# A nanobody and the helical face of a DUF1844 protein

Let's begin with a tyrosine, set on a helix between a methionine and a glutamate. It belongs to our target, a DUF1844 domain-containing protein from Actinomycetota.

Here is the target: MSDDFLGDELDGSGHADGDSTALSEAQAALDDARRRIAEAPAQVVVVNHVMGLYELAAIHLSSTPPKLTEASLAIDAMAAIVERLGERLGEHTETMRDALGNIQMVFVALQSKQG

And here is our starting nanobody: QVQLVESGGGLVQPGGSLRLSCVASGFLALLNPYVPTGWFRQAPGKEREGLSRIRGMSDGSTSYSDSVKGRFTISRDNAKNTVYLQMNSLKPEDTAVYYCARSGGFFPYAGDNAYWGQGTQVTVSS

Structure prediction before any mutation:
Amino acid sequence: MSDDFLGDELDGSGHADGDSTALSEAQAALDDARRRIAEAPAQVVVVNHVMGLYELAAIHLSSTPPKLTEASLAIDAMAAIVERLGERLGEHTETMRDALGNIQMVFVALQSKQG
Amino acid sequence: QVQLVESGGGLVQPGGSLRLSCVASGFLALLNPYVPTGWFRQAPGKEREGLSRIRGMSDGSTSYSDSVKGRFTISRDNAKNTVYLQMNSLKPEDTAVYYCARSGGFFPYAGDNAYWGQGTQVTVSS
Repeated sequence: MSDDFLGDELDGSGHADGDSTALSEAQAALDDARRRIAEAPAQVVVVNHVMGLYELAAIHLSSTPPKLTEASLAIDAMAAIVERLGERLGEHTETMRDALGNIQMVFVALQSKQG
Repeated sequence: QVQLVESGGGLVQPGGSLRLSCVASGFLALLNPYVPTGWFRQAPGKEREGLSRIRGMSDGSTSYSDSVKGRFTISRDNAKNTVYLQMNSLKPEDTAVYYCARSGGFFPYAGDNAYWGQGTQVTVSS
């Protein structure tokens, strides 16, 4: 999904201004998204959600000041999924473990600076 | 706050080489290994043209437009949060403003949008 770069047919706005045409287009977009999810292997969709947790952590760690409590929740959720699923993440297993390790290291570095 | 910044452009003679850099800051730097990044260019009076892409999650595979295949190489250095475009055998028709763009991430509303740099000028002339 997010691995498709800049040529994706999916609209980037998704905003509805409250007229019936806008609502119909929003519902069609949701139906199309659901169809794409249903046709994708579950492993691919799960990996995307795990990387969403990575991104959530990255956003909080990059805040000024860093929001360590918020980031730790995202990191812990990611860790729980990665550790429980292990090799069930298939070809992405090493990437998920690498990503988890990287964001944990960033967290520790920022935590030590806040002293 | 959040930026992509291109550098490495300039004036070069035909047949010469340049290496462009795309450096991310903020949370985009942390996404560097995991999201796709692409290089684009726009010459005066022309539409913006996609040149090359490096994928994130799948395997870091690369792709190239026919106009640059064999001459340009995209690469990524995760330690420096940087994506490069090595441009060899440059021609006058490569003259353009070059932009990098990076996927907005994994959230549904962000995943189809991109962050864009402000561009760096490349001029190939005698």

Numbering runs sequentially along each chain, with no antibody scheme, and that tyrosine is the target's Tyr54. The binder's CDR1 loop lies against it, with CDR2 and CDR3 reaching in nearby. Every structure and binding effect here is computed, not measured. Each variant mutates the best binder so far, which we call the baseline, and is compared with it.

## 1. P108A/N113Y

We start in CDR3, where neither Pro108 nor Asn113 has a lasting contact with the target. Modelled in complex, the P108A/N113Y variant is seemingly a stronger binder, and becomes the baseline.

The pose shifts: Ala108 grazes target Asn48, binder Pro36 leaves target Asp3, and Tyr113 finds no steady partner. These contacts don't explain the gain, and we can't credit either mutation alone.

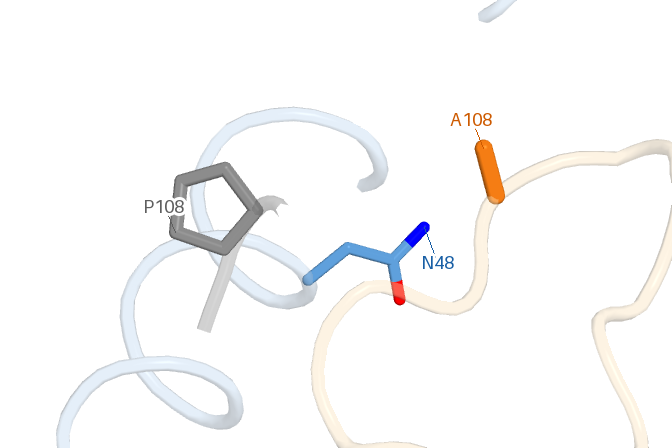
P108A near target Asn48, with the old binder laid onto the new pose, the old side chain gray, the new one orange and the target blue. Dashes in these pictures mark polar contacts in a single prediction; the discussion ignores those that don't recur across predictions.

## 2. Y34L/F107S

In CDR1, Tyr34 rests against target Met51, Tyr54, Thr95 and Ala99 and hydrogen-bonds to Asp98. In CDR3, Phe107 brushes target Asn48. Variant Y34L/F107S behaves in the prediction as a severely compromised binder, so the baseline stays.

No reliable pose emerges. Losing two aromatic rings may remove too much packing surface, but we have no contacts to check.

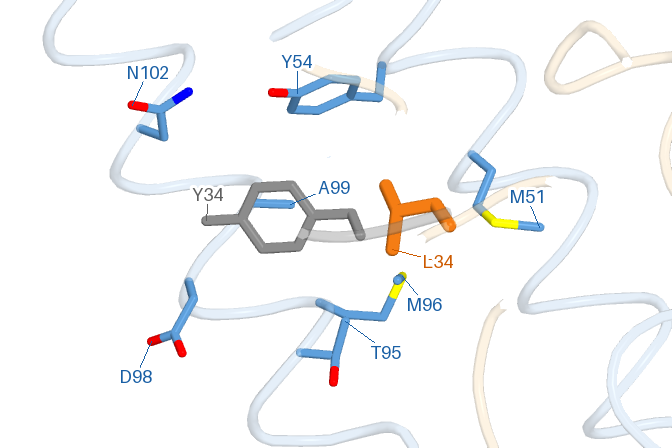
Y34L among target Met51, Tyr54, Thr95, Asp98 and Ala99.

## 3. V35F/M57G

Val35 in CDR1 only just reaches target Met51, while Met57 in CDR2 leans on target Thr95. Following V35F/M57G, predicted binding is enhanced, and we carry both forward.

Phe35 now spans target Met51, Tyr54 and Glu55. In the shifted pose, the binder largely releases target Thr95, and its Tyr109 meets target Ile37. The larger ring plausibly fills space that valine leaves open, although Gly57 may also help the loops resettle.

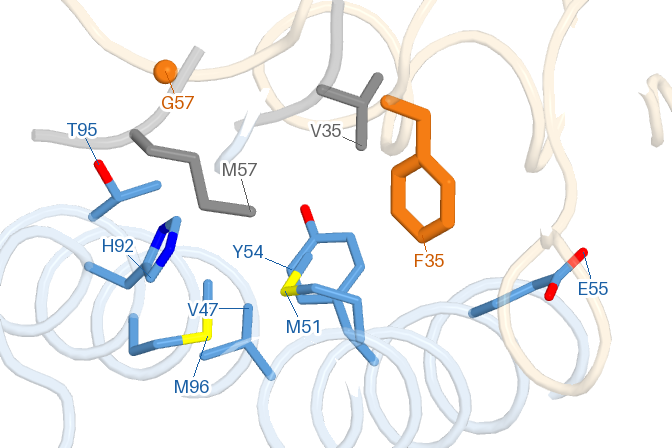
V35F/M57G with target Met51, Tyr54, Glu55 and Thr95.

## 4. L30G/G105N

Leu30 in CDR1 sits against target Ala58, its backbone hydrogen-bonded to Tyr54. The backbone of Gly105 in CDR3 bonds to target Asn48 and Glu55. Carrying L30G/G105N, the nanobody is expected to bind worse than the baseline, which we keep.

Gly30 retains the backbone bond but loses Ala58. Asn105 touches Asn48 without either hydrogen bond, and the pose moves. Either loss could account for the decline.

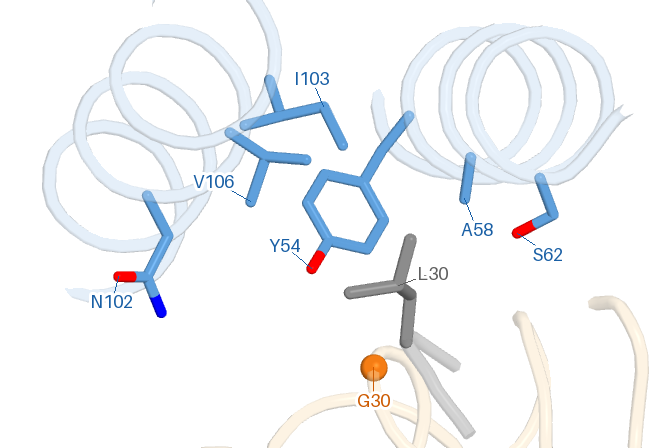
L30G near target Tyr54, Ala58 and Val106.

## 5. A108P

Binder Ala108 lightly touches target Leu6 and Asn48, and this mutation restores the starting proline. Checked in silico, A108P looks like an upgrade, and gives us a new baseline.

Pro108 makes no steady contact, and binder Phe35 slips off target Glu55 as the pose shifts. Contacts offer no explanation; perhaps proline's restricted backbone steadies CDR3. This hints that N113Y helped in variant 1, though the surrounding sequence has since changed.

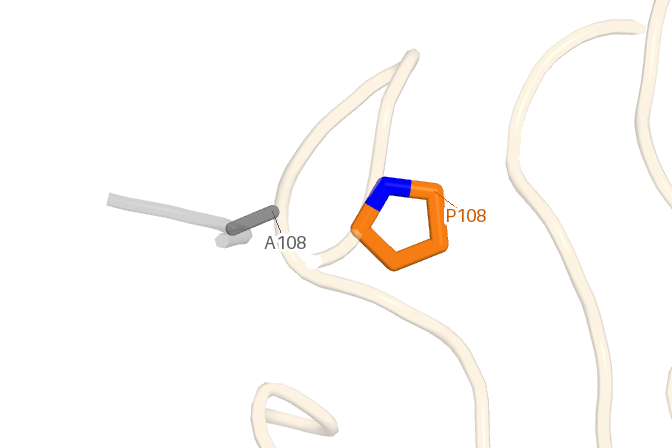
A108P, with the old binder laid onto the new pose and no target residue close enough to draw.

## 6. Y34F

Now we remove just the hydroxyl of binder Tyr34, which bonds to target Asp98 while its ring lies among Met51, Tyr54, Thr95 and Ala99. The modelled Y34F variant is seemingly no different as a binder, and we keep tyrosine.

Phe34 contacts target Tyr54, Asp98, Ala99 and Asn102, and the shifted pose adds a backbone hydrogen bond between binder Gly50 and target Leu10. The hydroxyl appears dispensable, though that new bond may compensate.

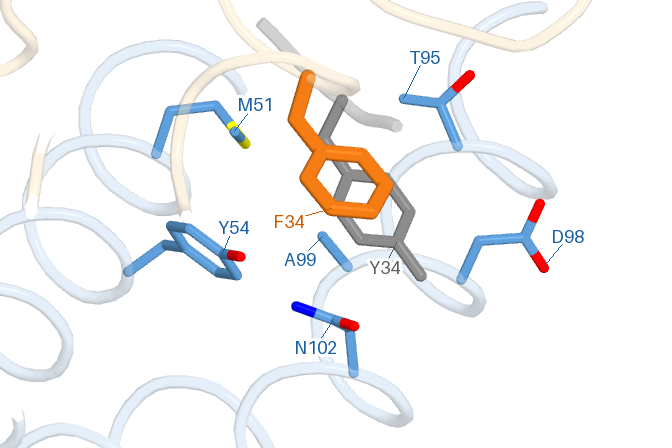
Y34F among target Tyr54, Asp98, Ala99 and Asn102.

## 7. Y34A

What if binder Tyr34, with those same contacts, loses its ring as well? Variant Y34A behaves computationally as a badly compromised binder, and is set aside.

Of the old partners, Ala34 keeps only target Tyr54. The pose shifts, bringing binder Leu30 to target Val106 and binder Ser58 to target Asp98, evidently without making up the loss. Compare phenylalanine: the ring seems to matter, probably because it bridges helical surfaces that a methyl group cannot span.

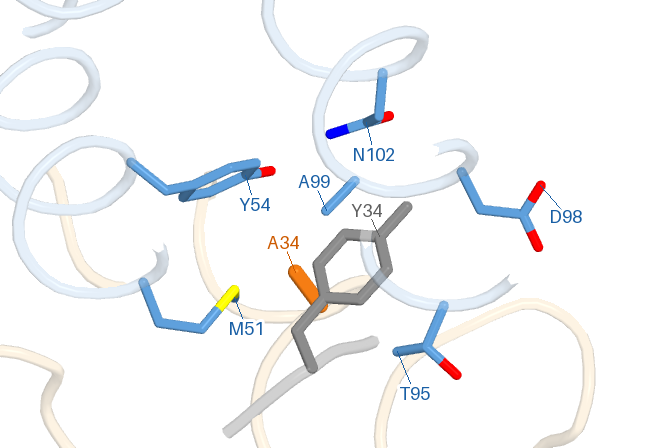
Y34A among target Met51, Tyr54, Thr95 and Ala99.

## 8. F35I/F106L

Binder Phe35 lies against target Met51 and Tyr54. Phe106 in CDR3 nestles among target Val47, Met51, Thr95 and Met96, with a backbone bond to Asn48. Following F35I/F106L, computed binding is sharply reduced, and neither mutation is kept.

Ile35 holds only Met51. Leu106 moves to target Gly52 and Glu55, and binder Tyr109 loses target Arg36. Flat rings may fit around the flexible methionines better than branched chains do, but we can't apportion the damage.

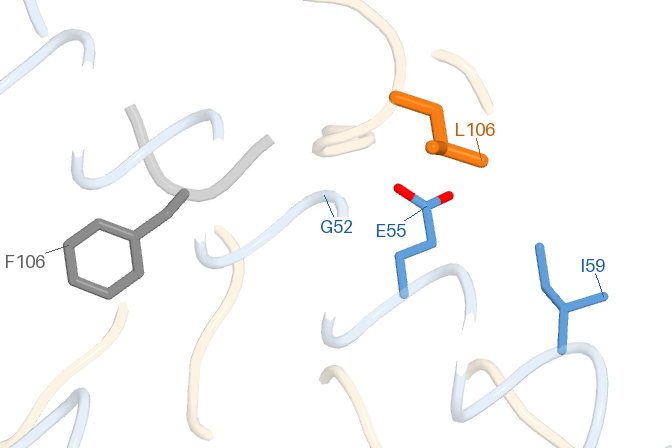
F106L near target Gly52, Glu55 and Ile59, with the old binder laid onto the new pose.

## 9. R53Y

Over in CDR2, Arg53 makes glancing contact with target Asp3. Carrying R53Y, the nanobody is predicted to bind like the baseline, so arginine stays.

Tyr53 settles against target Phe5. Trading one peripheral contact for another on this target loop apparently counts for little.

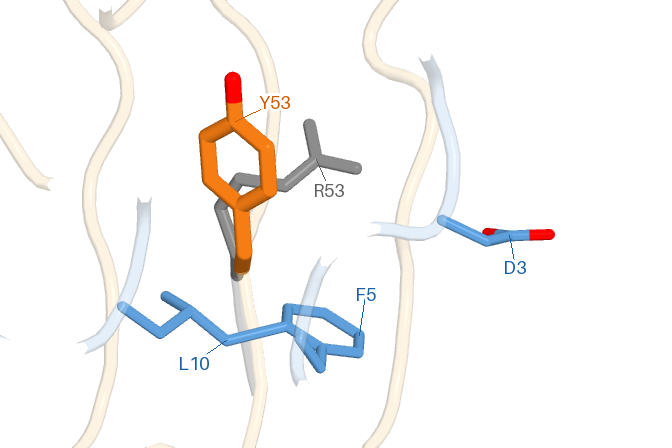
R53Y near target Asp3, Phe5 and Leu10.

## 10. G26F/L30Q

Back in CDR1, Gly26 skims target Ser62, while Leu30 covers target Ala58 and bonds to Tyr54. Checked in silico, G26F/L30Q looks like a major downgrade, and the baseline stands.

The pose shifts, with binder Phe26 and Phe27 both against Ser62. Gln30 keeps the backbone bond but loses Ala58. A polar amide may suit that nonpolar spot poorly, or the loop may need glycine's flexibility.

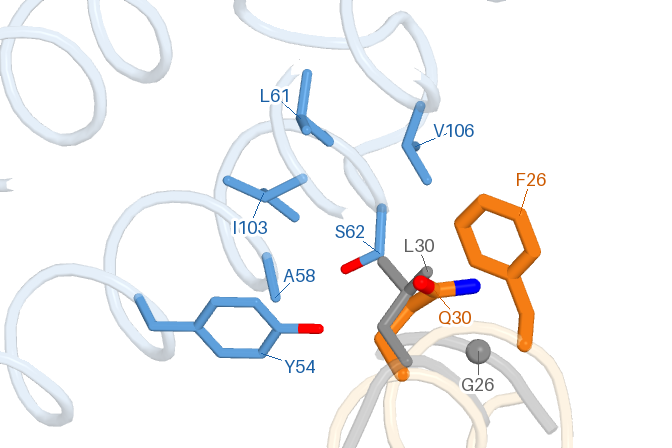
G26F/L30Q near target Tyr54, Ala58 and Ser62.

## 11. L30Y/L31V

Binder Leu30 engages target Tyr54 and Ala58, and its neighbour Leu31 presses on target Tyr54 and Glu55. Modelled with the target, L30Y/L31V is seemingly a weaker binder, so both leucines remain.

Both positions keep their partners, and Tyr30 adds target Val106. Binder Phe35, however, trades Tyr54 for Glu55. Reshaping this cluster may loosen the fit around the target's tyrosine, despite the added contact.

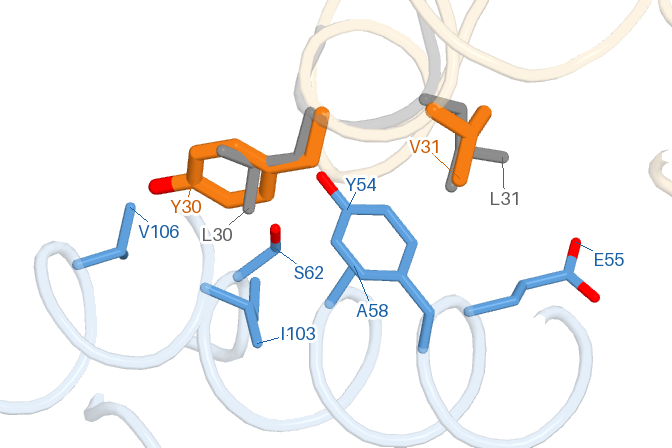
L30Y/L31V near target Tyr54, Glu55, Ala58 and Val106.

## 12. Y34D/Y115N

Two binder tyrosines change here: Tyr34, lodged by target Met51, Tyr54 and Asp98, and Tyr115 in CDR3, hydrogen-bonded to target Glu55. Variant Y34D/Y115N behaves in the calculation as a greatly impaired binder, and we drop it.

The pose is too uncertain to read. Aspartate would put negative charge near target Asp98 while removing a ring, and the shorter Asn115 might not reach Glu55. Both explanations are inferences.

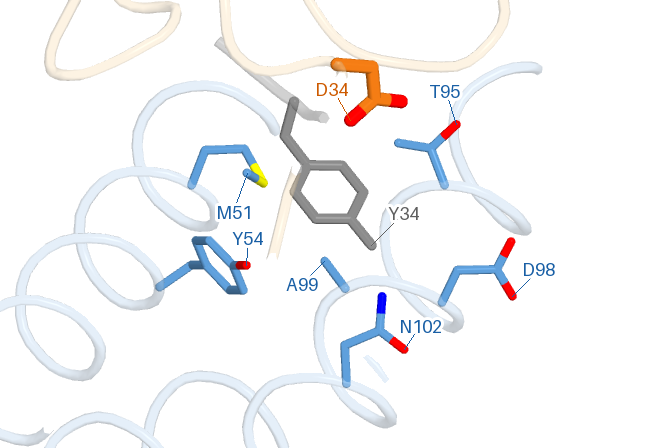
Y34D with target Met51, Tyr54, Asp98 and Ala99.

## 13. L30M/Y34W

We return to binder Leu30, on target Ala58, and binder Tyr34, between target Met51, Tyr54 and the helix bearing Asp98. Following L30M/Y34W, predicted binding is reduced, and the baseline holds.

Met30 adds target Val106. Trp34 hydrogen-bonds to Tyr54 and reaches target Asn102, but loses Met51 and the bond to Asp98 as the pose shifts. The double ring may be too bulky, though methionine could share the blame.

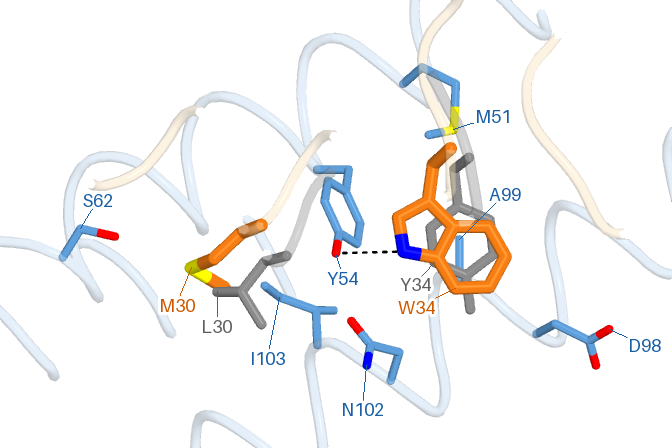
L30M/Y34W near target Met51, Tyr54, Asp98 and Asn102.

## 14. G105T/G111Y

In CDR3, Gly105 now only brushes target Asn48, and Gly111 has no regular partner. Carrying G105T/G111Y, the nanobody is expected to bind much like the baseline, which stays.

Thr105 still just grazes Asn48 and Tyr111 remains unengaged, although binder Tyr109 gains a hydrogen bond to Asn48. There seems to be room for larger side chains here, with little for them to grip.

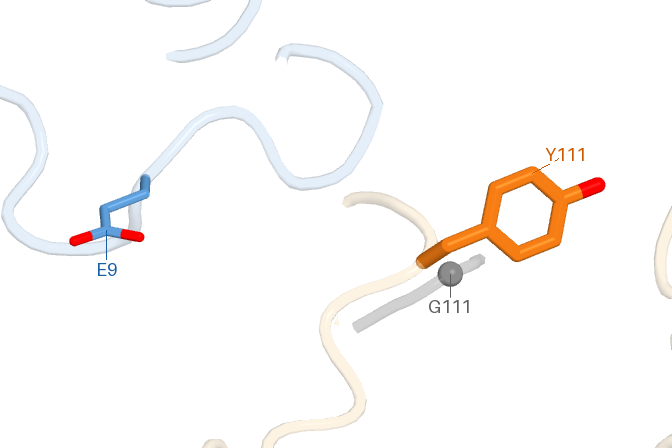
G111Y near target Glu9.

## 15. L30F/F107P

Binder Leu30 meets target Tyr54 and Ala58. Binder Phe107 by now lies against target Val44, Val47, Asn48 and His92, its backbone bonded to Asn48. Checked in silico, L30F/F107P looks like a steep downgrade, and is not adopted.

We get no trustworthy pose. Proline removes both the aromatic ring and the backbone amide hydrogen, which could undo this anchor, but crowding by Phe30 may also contribute.

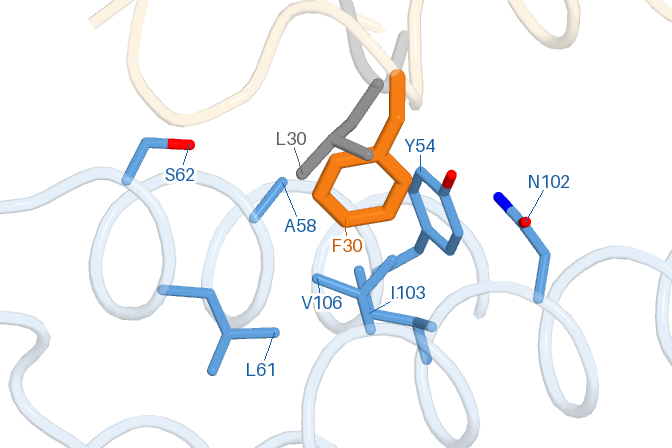
L30F near target Tyr54, Ala58 and Val106, with the variant laid onto the earlier design's pose.

## What this target wants

The best of the series is variant 5, which differs from the start by V35F/M57G/N113Y. It is predicted to bind far better than the start, with a confidently modelled interface.

Here is its sequence: QVQLVESGGGLVQPGGSLRLSCVASGFLALLNPYFPTGWFRQAPGKEREGLSRIRGGSDGSTSYSDSVKGRFTISRDNAKNTVYLQMNSLKPEDTAVYYCARSGGFFPYAGDYAYWGQGTQVTVSS

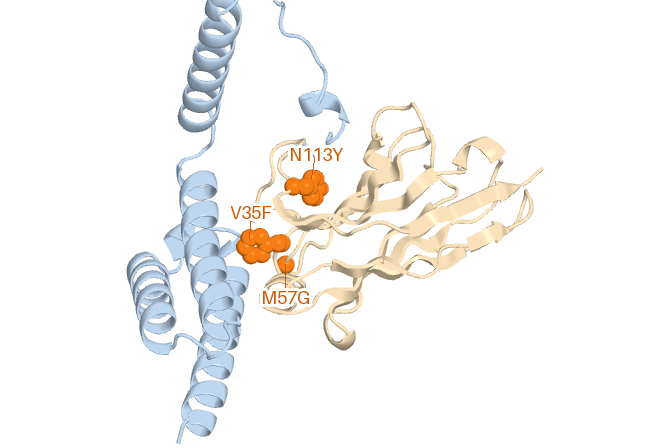
The whole final complex, with the target pale blue, the binder pale orange and side chains that differ from the start as orange spheres.

The predictions favor aromatic rings across the target's helices, centred on its Met51 and Tyr54. The clearest case is binder position 34, where tyrosine or phenylalanine serves and alanine fares far worse. Binder Phe35, Phe106 and Phe107 extend that cover toward target Val44, Val47 and Met96, though their evidence comes from paired mutations.

Around this core, the predictions favor leucines at binder positions 30 and 31. Binder Phe27 covers target Ala58 and Ile59, and hydrogen bonds link binder Tyr115 to target Glu55 and the CDR3 backbone to target Asn48. Proline is preferred to alanine at binder position 108, while the changes tried at 53, 105 and 111 bring no predicted gain.

So avoid shrinking the core rings or replacing them with charge or proline, and be wary of extra bulk in CDR1. On this surface, an added contact need not mean better predicted binding.